# Editing a nanobody against a cupin domain

The target was a cupin type-2 domain-containing protein from unclassified Candidatus Rokubacteria, possibly one domain of a longer chain: MKGVDIKVMSTIELAPDMPGHQLRIRTITFEPGGKVGVHSHKDRPAFAYIREGMLTELRDGGYVKQYKPGDVLTESRDVTHSAENRGKSKLVIVGVDVIKKP

The starting binder was a nanobody (VHH): QVQLQESGGGLVQAGSSLRLACAATGSSISGMAVGWYRQAPGKQRGMVAIIAYDGGTMYADSVKGRFTISRDNAKNTVYLQMNSLKPEDTATYYCHAENSDPDIIYEEDEDYWGQGTQVTVSS

In silico complex, binder last:
Amino acid sequence: MKGVDIKVMSTIELAPDMPGHQLRIRTITFEPGGKVGVHSHKDRPAFAYIREGMLTELRDGGYVKQYKPGDVLTESRDVTHSAENRGKSKLVIVGVDVIKKP
Amino acid sequence: QVQLQESGGGLVQAGSSLRLACAATGSSISGMAVGWYRQAPGKQRGMVAIIAYDGGTMYADSVKGRFTISRDNAKNTVYLQMNSLKPEDTATYYCHAENSDPDIIYEEDEDYWGQGTQVTVSS
Repeated sequence: MKGVDIKVMSTIELAPDMPGHQLRIRTITFEPGGKVGVHSHKDRPAFAYIREGMLTELRDGGYVKQYKPGDVLTESRDVTHSAENRGKSKLVIVGVDVIKKP
Repeated sequence: QVQLQESGGGLVQAGSSLRLACAATGSSISGMAVGWYRQAPGKQRGMVAIIAYDGGTMYADSVKGRFTISRDNAKNTVYLQMNSLKPEDTATYYCHAENSDPDIIYEEDEDYWGQGTQVTVSS
């Protein structure tokens, strides 16, 4: 990841119903030109809420979509994508995901 | 440190196939996103295909259905099968590897490029 800062805000243990898993909320900040490379959500379903700035999402087959403040990016288990800040100001995302604990 | 070496390029007729390989040495690329980019003279380098560490794939629209990216982690190698080649596929093809796990904050943002292999497709 280049030009991206991540702060874990909080977690919820999902035991006993989903042992070894947590629900996590993070703030993810992209500087102008910041990017997260191609990754899959197969094992990490997520939502990304755009709080500030504009997100550019890239998916298979030349798919490109812009997200503005108030929009939600749904990152289902079949999603493989990359994300970047093509704008001139910072991009702030609130991310919520289900993770398997290390 | 990872070193990437591309192979499999050449001069072929339109409609032919080629298979590119990107072999890595130094460290494993199994946890990395590995992709192919191409650059024709006078143009910017553009994404062709990327395979994530867990096998998810992304293709440029212009190659989807014709090109297939795959990885063999036991051989520390990524392949690009290029079918139905067209003159517009003519370019230098570069392998790229990077850490892309959004759960890891890397103290150093490391990515690696190969030297490139030429693919020329004649009419």

The site combined the target's N-terminus, a stretch from Lys35 to Arg44, another around Asp60, and the strand carrying Arg24 and Arg26. At the start, the nanobody's CDR2 lay against target Val38 to Ser40 and Leu58 to Gly61, while CDR3 reached Lys2, Gly37 to His39 and those arginines. Residues are numbered sequentially along each chain, not by an antibody scheme.

All structures and binding outcomes here were predicted by a model, and none was measured experimentally. Each mutant was made from, and compared with, the best design so far.

## The CDR loops and the edges of the site

The first mutant, E98I/I104E, was predicted to be damaging. In CDR3, Glu98 had only grazed target Gly37, whereas isoleucine packed against Met1 and Lys35. Position 104 stayed at the fringe of target Met1. Binder Ala33 and Asp109 gained contacts, but framework Lys64 stopped packing on target Asp60. The added contacts did not explain the setback, and the starting design was kept.

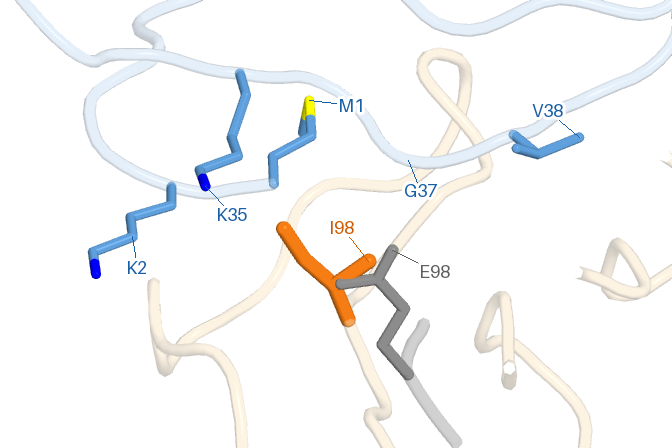
E98I near target Met1, Lys35 and Gly37, with the old side chain gray, the new one orange and target residues blue. Each close-up shows one of several predicted models, with close polar atoms joined by dashes; only those that persist from model to model count as bonds in the text.

D54E, in CDR2, was predicted to be advantageous. Asp54 had hydrogen-bonded to target Ser40, while Glu54 bonded to that residue's backbone and also packed against it. Glutamate keeps the charge and adds a methylene, so the extra reach probably allowed a closer fit. This mutant became the best design so far.

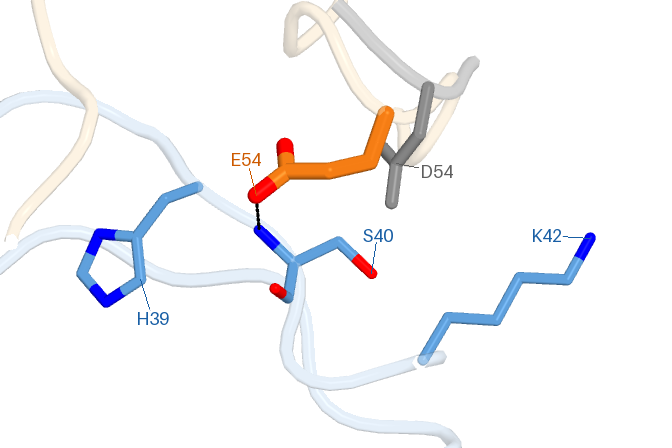
D54E beside target His39, Ser40 and Lys42.

The CDR1 edit M32K was predicted to be tolerated, with little change either way. Neither methionine nor lysine made lasting contact with the target, which may be why the new charge mattered so little. The edit was not carried forward.

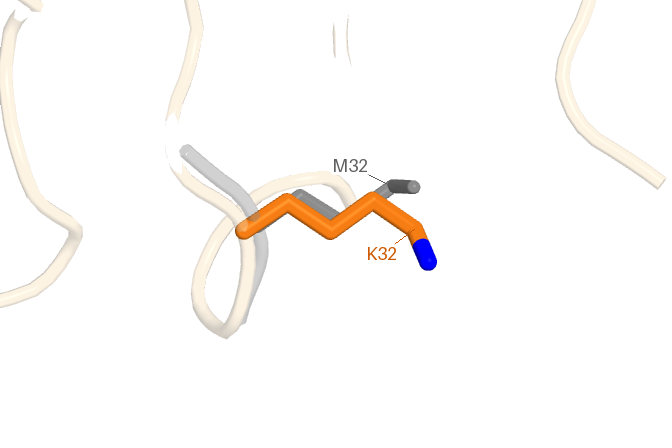
M32K, with no target residue close enough to be drawn.

Reversing a CDR3 charge with E108K was also predicted to be tolerated. Position 108 had no stable partner on the target before or after. Elsewhere, binder Met58 picked up packing against target Leu58, but the outcome was about the same and Glu108 stayed.

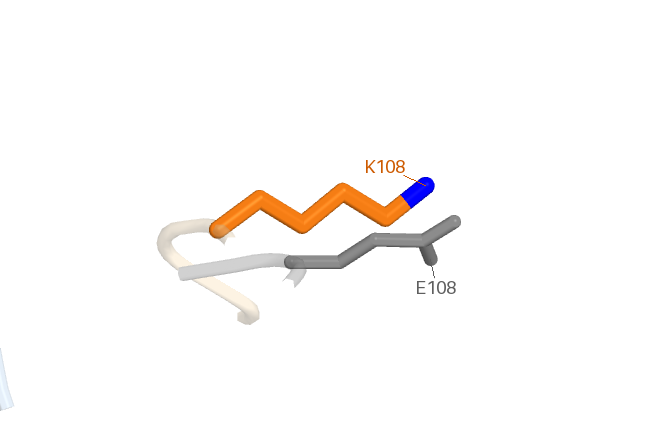
E108K, with no target residue near enough to appear.

## CDR3 and the arginine patch

For D103N/I105W, the predicted effect was damaging. Binder Asp103 had formed salt bridges with target Arg24 and Arg26, while sitting near the like charge of Asp97. Neutral asparagine gave up both the attraction and the repulsion, and hydrogen-bonded to Arg24. Meanwhile, the bulky Trp105 lay on target Val4 and Asp5, where isoleucine had packed on Ile6. Either edit could have been responsible, and the pair was dropped.

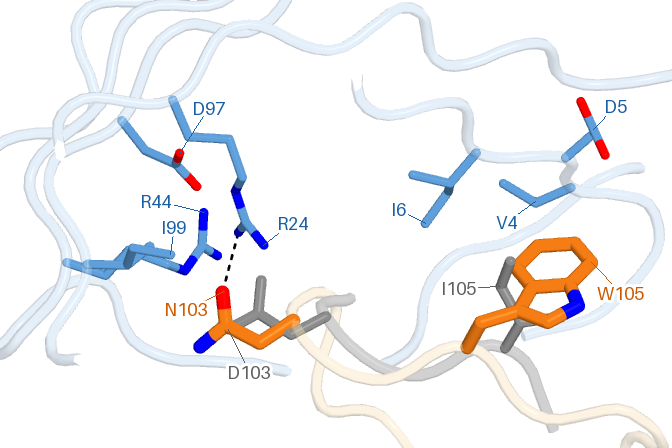
D103N/I105W among target Val4, Asp5, Ile6, Arg24, Arg44 and Asp97.

D103N/D111E was predicted to be advantageous. This time Asn103 replaced the salt bridges with hydrogen bonds to target Arg24 and Arg44. Binder Asp111, paired with target Lys2 at the start, no longer had a steady contact, and Glu111 made none either. An amide can plausibly engage arginines without being repelled by target Asp97, although neither edit was tested alone. The contrast with the previous mutant also cast suspicion on Trp105. Both edits joined Glu54 in the best design so far.

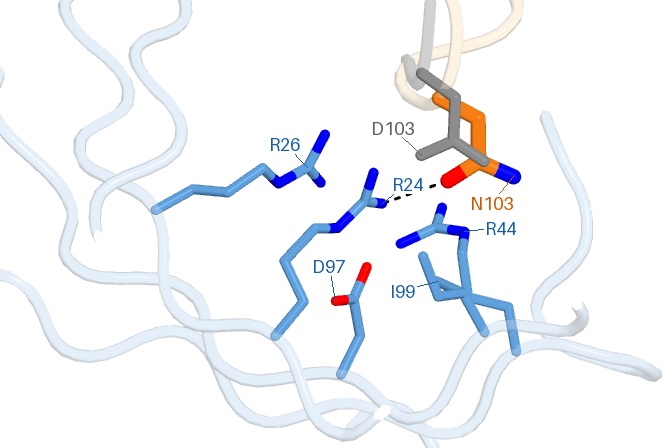
D103N facing target Arg24, Arg26, Arg44 and Asp97.

## CDR2 and CDR3 around target Val38

A pair of CDR2 edits, I50P/Y59H, was predicted to be damaging. Proline packed on target Val38 as isoleucine had, and His59 preserved the backbone hydrogen bonds to target Asp60 and Gly61. In CDR3, Pro102 gained packing on target Arg44 and Asp109 lost its bond to the backbone of Met1. The edited positions' contacts offered no explanation, though proline, which lacks a backbone NH, may have strained the nanobody's strand. Neither edit was kept.

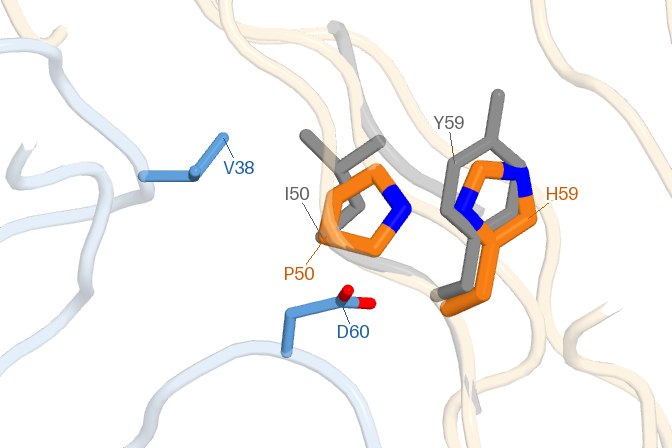
I50P/Y59H near target Val38 and Asp60.

Y59L/N103F was likewise predicted to be damaging. Leu59 retained the bonds to target Asp60 and Gly61, which use the main chain. Phe103 packed on target Ile99 but could not supply asparagine's hydrogen bonds to Arg24 and Arg44. Binder Ser100 also lost packing on target Gly37, and Pro102 moved from target His39 to Arg44. A greasy ring may suit this charged patch poorly, but the loss of Tyr59 could also have contributed. The mutant was discarded.

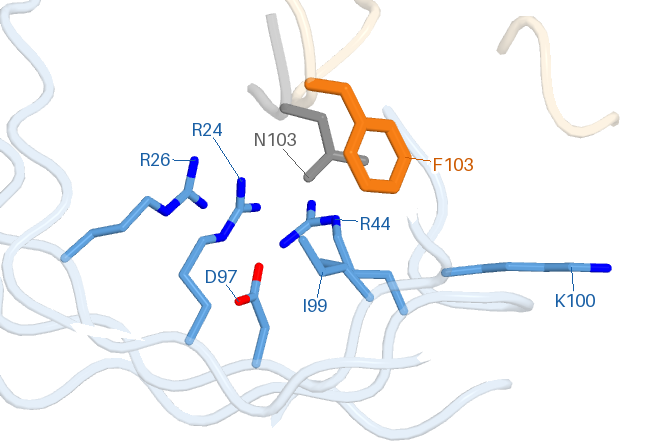
N103F near target Arg24, Arg26, Arg44, Asp97 and Ile99.

G56L/S100N was predicted to be severely damaging. In CDR2, Gly56 had sat just within reach of target Ser40 and Thr80. In CDR3, Ser100 had packed on target Gly37 and hydrogen-bonded to the backbone of Val38. The model could not place this mutant reliably, so no new contacts could be read. Both edits enlarged small residues close to the target, making crowding a reasonable guess, and both were rejected.

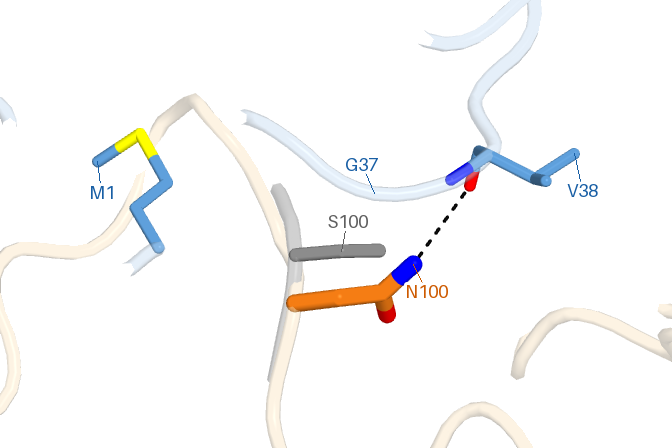
S100N beside target Met1, Gly37 and Val38.

The prediction for N99T/D109S, both in CDR3, was damaging. Thr99 brushed target Met1 as asparagine had, and Ser109 reproduced aspartate's packing and hydrogen bond to the Met1 backbone. Binder Pro102 again exchanged target His39 for Arg44. With so little changed at the edited positions, the cause was unclear. The best design so far stood.

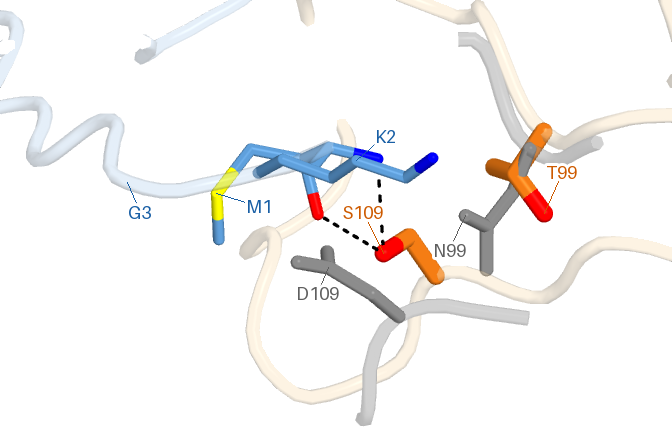
N99T/D109S near target Met1, Lys2 and Gly3.

## Binder Met58 and Ser100 at the center of the site

On its own, the CDR2 edit M58S was predicted to be highly damaging. Methionine had packed against target Val38, Arg59, Asp60 and His81, and with serine the model found no dependable binding arrangement. A short polar side chain probably left empty the space that the long, nonpolar one had filled. Met58 was retained.

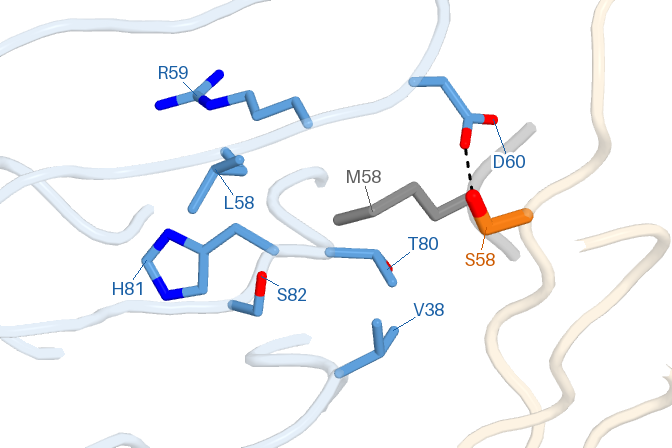
M58S amid target Val38, Leu58, Arg59, Asp60 and His81.

M58Y/N103E was predicted to be strongly damaging too. Tyr58 packed on target Val38, Leu58, Arg59 and Asp60 but missed His81, and binder Lys64 lost its packing on Asp60. Glu103 formed salt bridges with target Arg24 and Arg44, while returning a negative charge to the neighborhood of Asp97. A rigid ring may have fitted worse than flexible methionine, and repulsion may have offset the salt bridges. The two effects could not be separated, and neither edit was adopted.

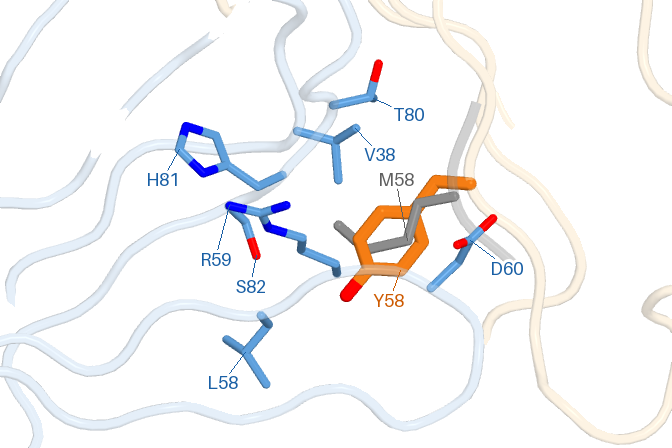
M58Y amid target Val38, Leu58, Arg59, Asp60 and His81.

Removing a CDR3 side chain with S100G was predicted to be damaging. Serine's packing on target Gly37 and its hydrogen bond to the Val38 backbone disappeared, leaving glycine only a faint contact with His39. This suggested that the small hydroxyl side chain helped hold the loop against the target's main chain. Ser100 stayed in place.

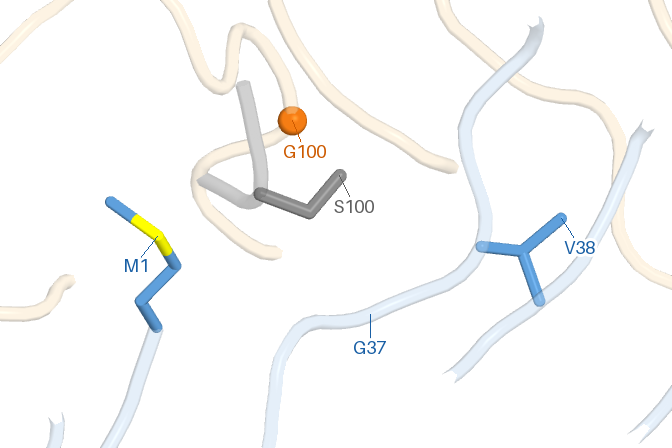
S100G next to target Met1, Gly37 and Val38.

## CDR3 and the target's N-terminus

D109Y was predicted to be advantageous. Aspartate had packed on target Met1 and hydrogen-bonded to its backbone. Tyrosine gave up that bond but packed against both Met1 and Lys2, whose long side chains offer nonpolar surface to a ring. Binder Ser100 rearranged as well, trading its Gly37 packing and Val38 bond for packing on Met1 and hydrogen bonds to the Gly37 backbone. The broader packing, the reseated loop or both may have produced the gain. This mutant became the best design so far.

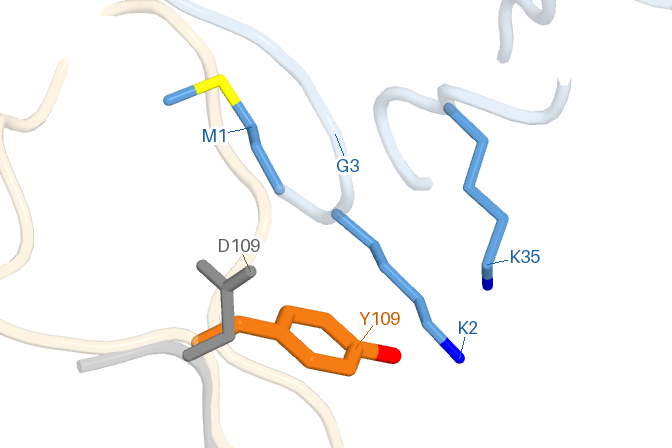
D109Y near target Met1, Lys2, Gly3 and Lys35.

With E98L/Y109F, the predicted outcome was severely damaging. Leu98 packed on target Lys35 and Gly37, which glutamate had at most grazed, and the nanobody shifted on the target. Phe109 left Met1 and Lys2 and only skimmed Lys35 and Val36. Binder Ala33 and Glu54 gained contacts, but Asn99 and Ser100 lost their hold on target Met1, and Lys64 its packing on Asp60. As with Ile98 earlier, a hydrophobic residue here added packing in a mutant that fared worse, so the missing tyrosine hydroxyl could not be singled out. The pair was set aside.

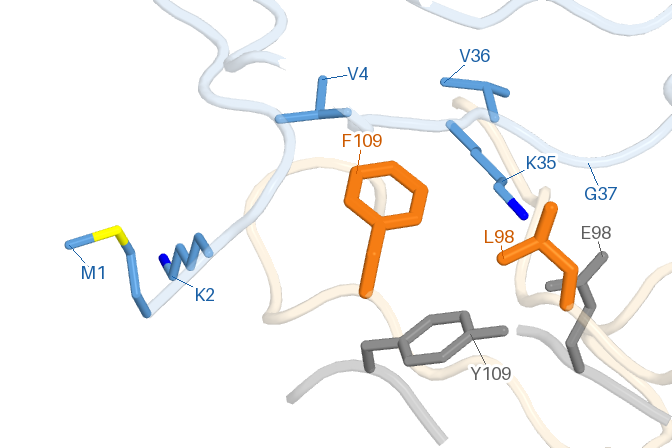
E98L/Y109F near target Met1, Lys2, Lys35, Val36 and Gly37.

The single edit Y109G was predicted to be very damaging. Glycine hardly reached target Met1 and no longer packed on Lys2. Binder Ser100 lost its Met1 and Gly37 contacts and returned to the Val38 backbone, while Tyr106 packed on Met1 instead. The ring at 109 thus appeared both to cover the target's N-terminus and to support the neighboring loop, which glycine may also have loosened. Tyr109 was kept.

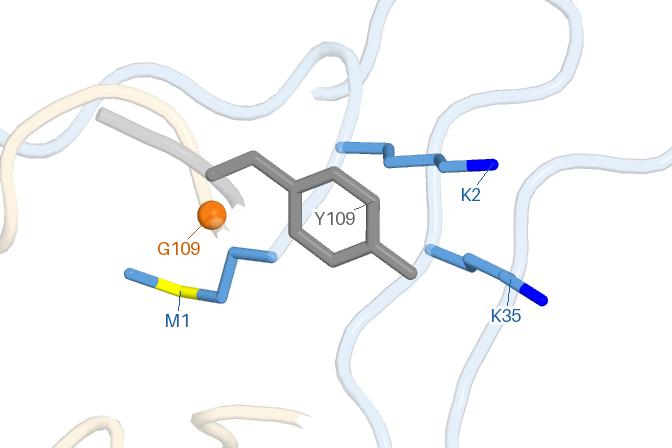
Y109G near target Met1, Lys2 and Lys35.

Y53F/P102T was predicted to be tolerated, with no clear gain or loss. Position 53, in CDR2, had no steady target contact with either ring. Thr102 kept proline's backbone bond to target Arg26 and its packing on Val36 and His39, and added hydrogen bonds to His39 and Arg44. Binder Ile105 gained packing on target Ile6, but Met58 lost Leu58, and Ser100 slipped from Met1 back toward Val38. These changes may have canceled out, and the edits were not carried forward.

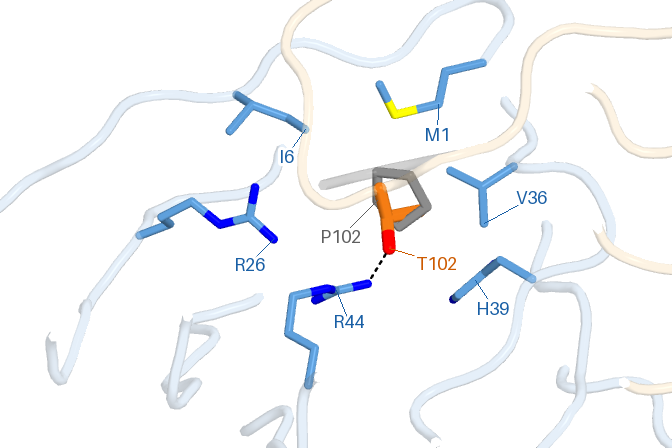
P102T among target Arg26, Val36, His39 and Arg44.

## What this target wants from a binder

The best design overall carried D54E/D103N/D109Y/D111E. It was predicted to bind far better than the start, with a confidently modelled interface.

Its sequence was: QVQLQESGGGLVQAGSSLRLACAATGSSISGMAVGWYRQAPGKQRGMVAIIAYEGGTMYADSVKGRFTISRDNAKNTVYLQMNSLKPEDTATYYCHAENSDPNIIYEEYEEYWGQGTQVTVSS

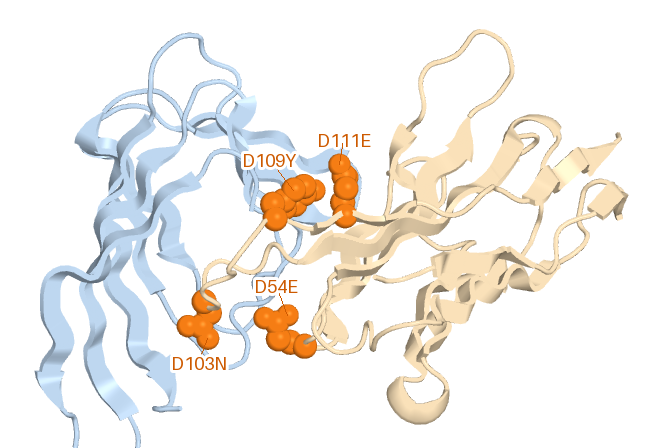
The whole final complex, with the target pale blue, the binder pale orange and side chains that differ from the start as orange spheres.

In CDR2, the predictions favored a long, flexible, nonpolar methionine at 58, packed among target Val38, Leu58 to Asp60 and His81, and glutamate at 54 to reach Ser40. Binder Ile50 and Ala52 added packing on Val38, while the Tyr59 backbone and a salt bridge from framework Lys64 held the target around Asp60.

In CDR3, they favored a small hydroxyl side chain at 100 against the target's Gly37 backbone, and tyrosine at 109 over Met1 and Lys2. Neutral, polar asparagine appeared to suit position 103, where target arginines lie near Asp97, though it was only introduced alongside other edits. Position 102 accepted proline or threonine, and edits at 32, 53 and 108, away from the target, made little predicted difference.

The clearest things to avoid, by these predictions, were shrinking Met58 to serine and replacing Ser100 or Tyr109 with glycine. Paired edits argued more tentatively against hydrophobic residues at 98, enlarging Gly56 or Ser100, proline at 50, replacing Tyr59, tyrosine at 58, phenylalanine or glutamate at 103, and tryptophan at 105. Extra packing or salt bridges did not by themselves assure better predicted binding.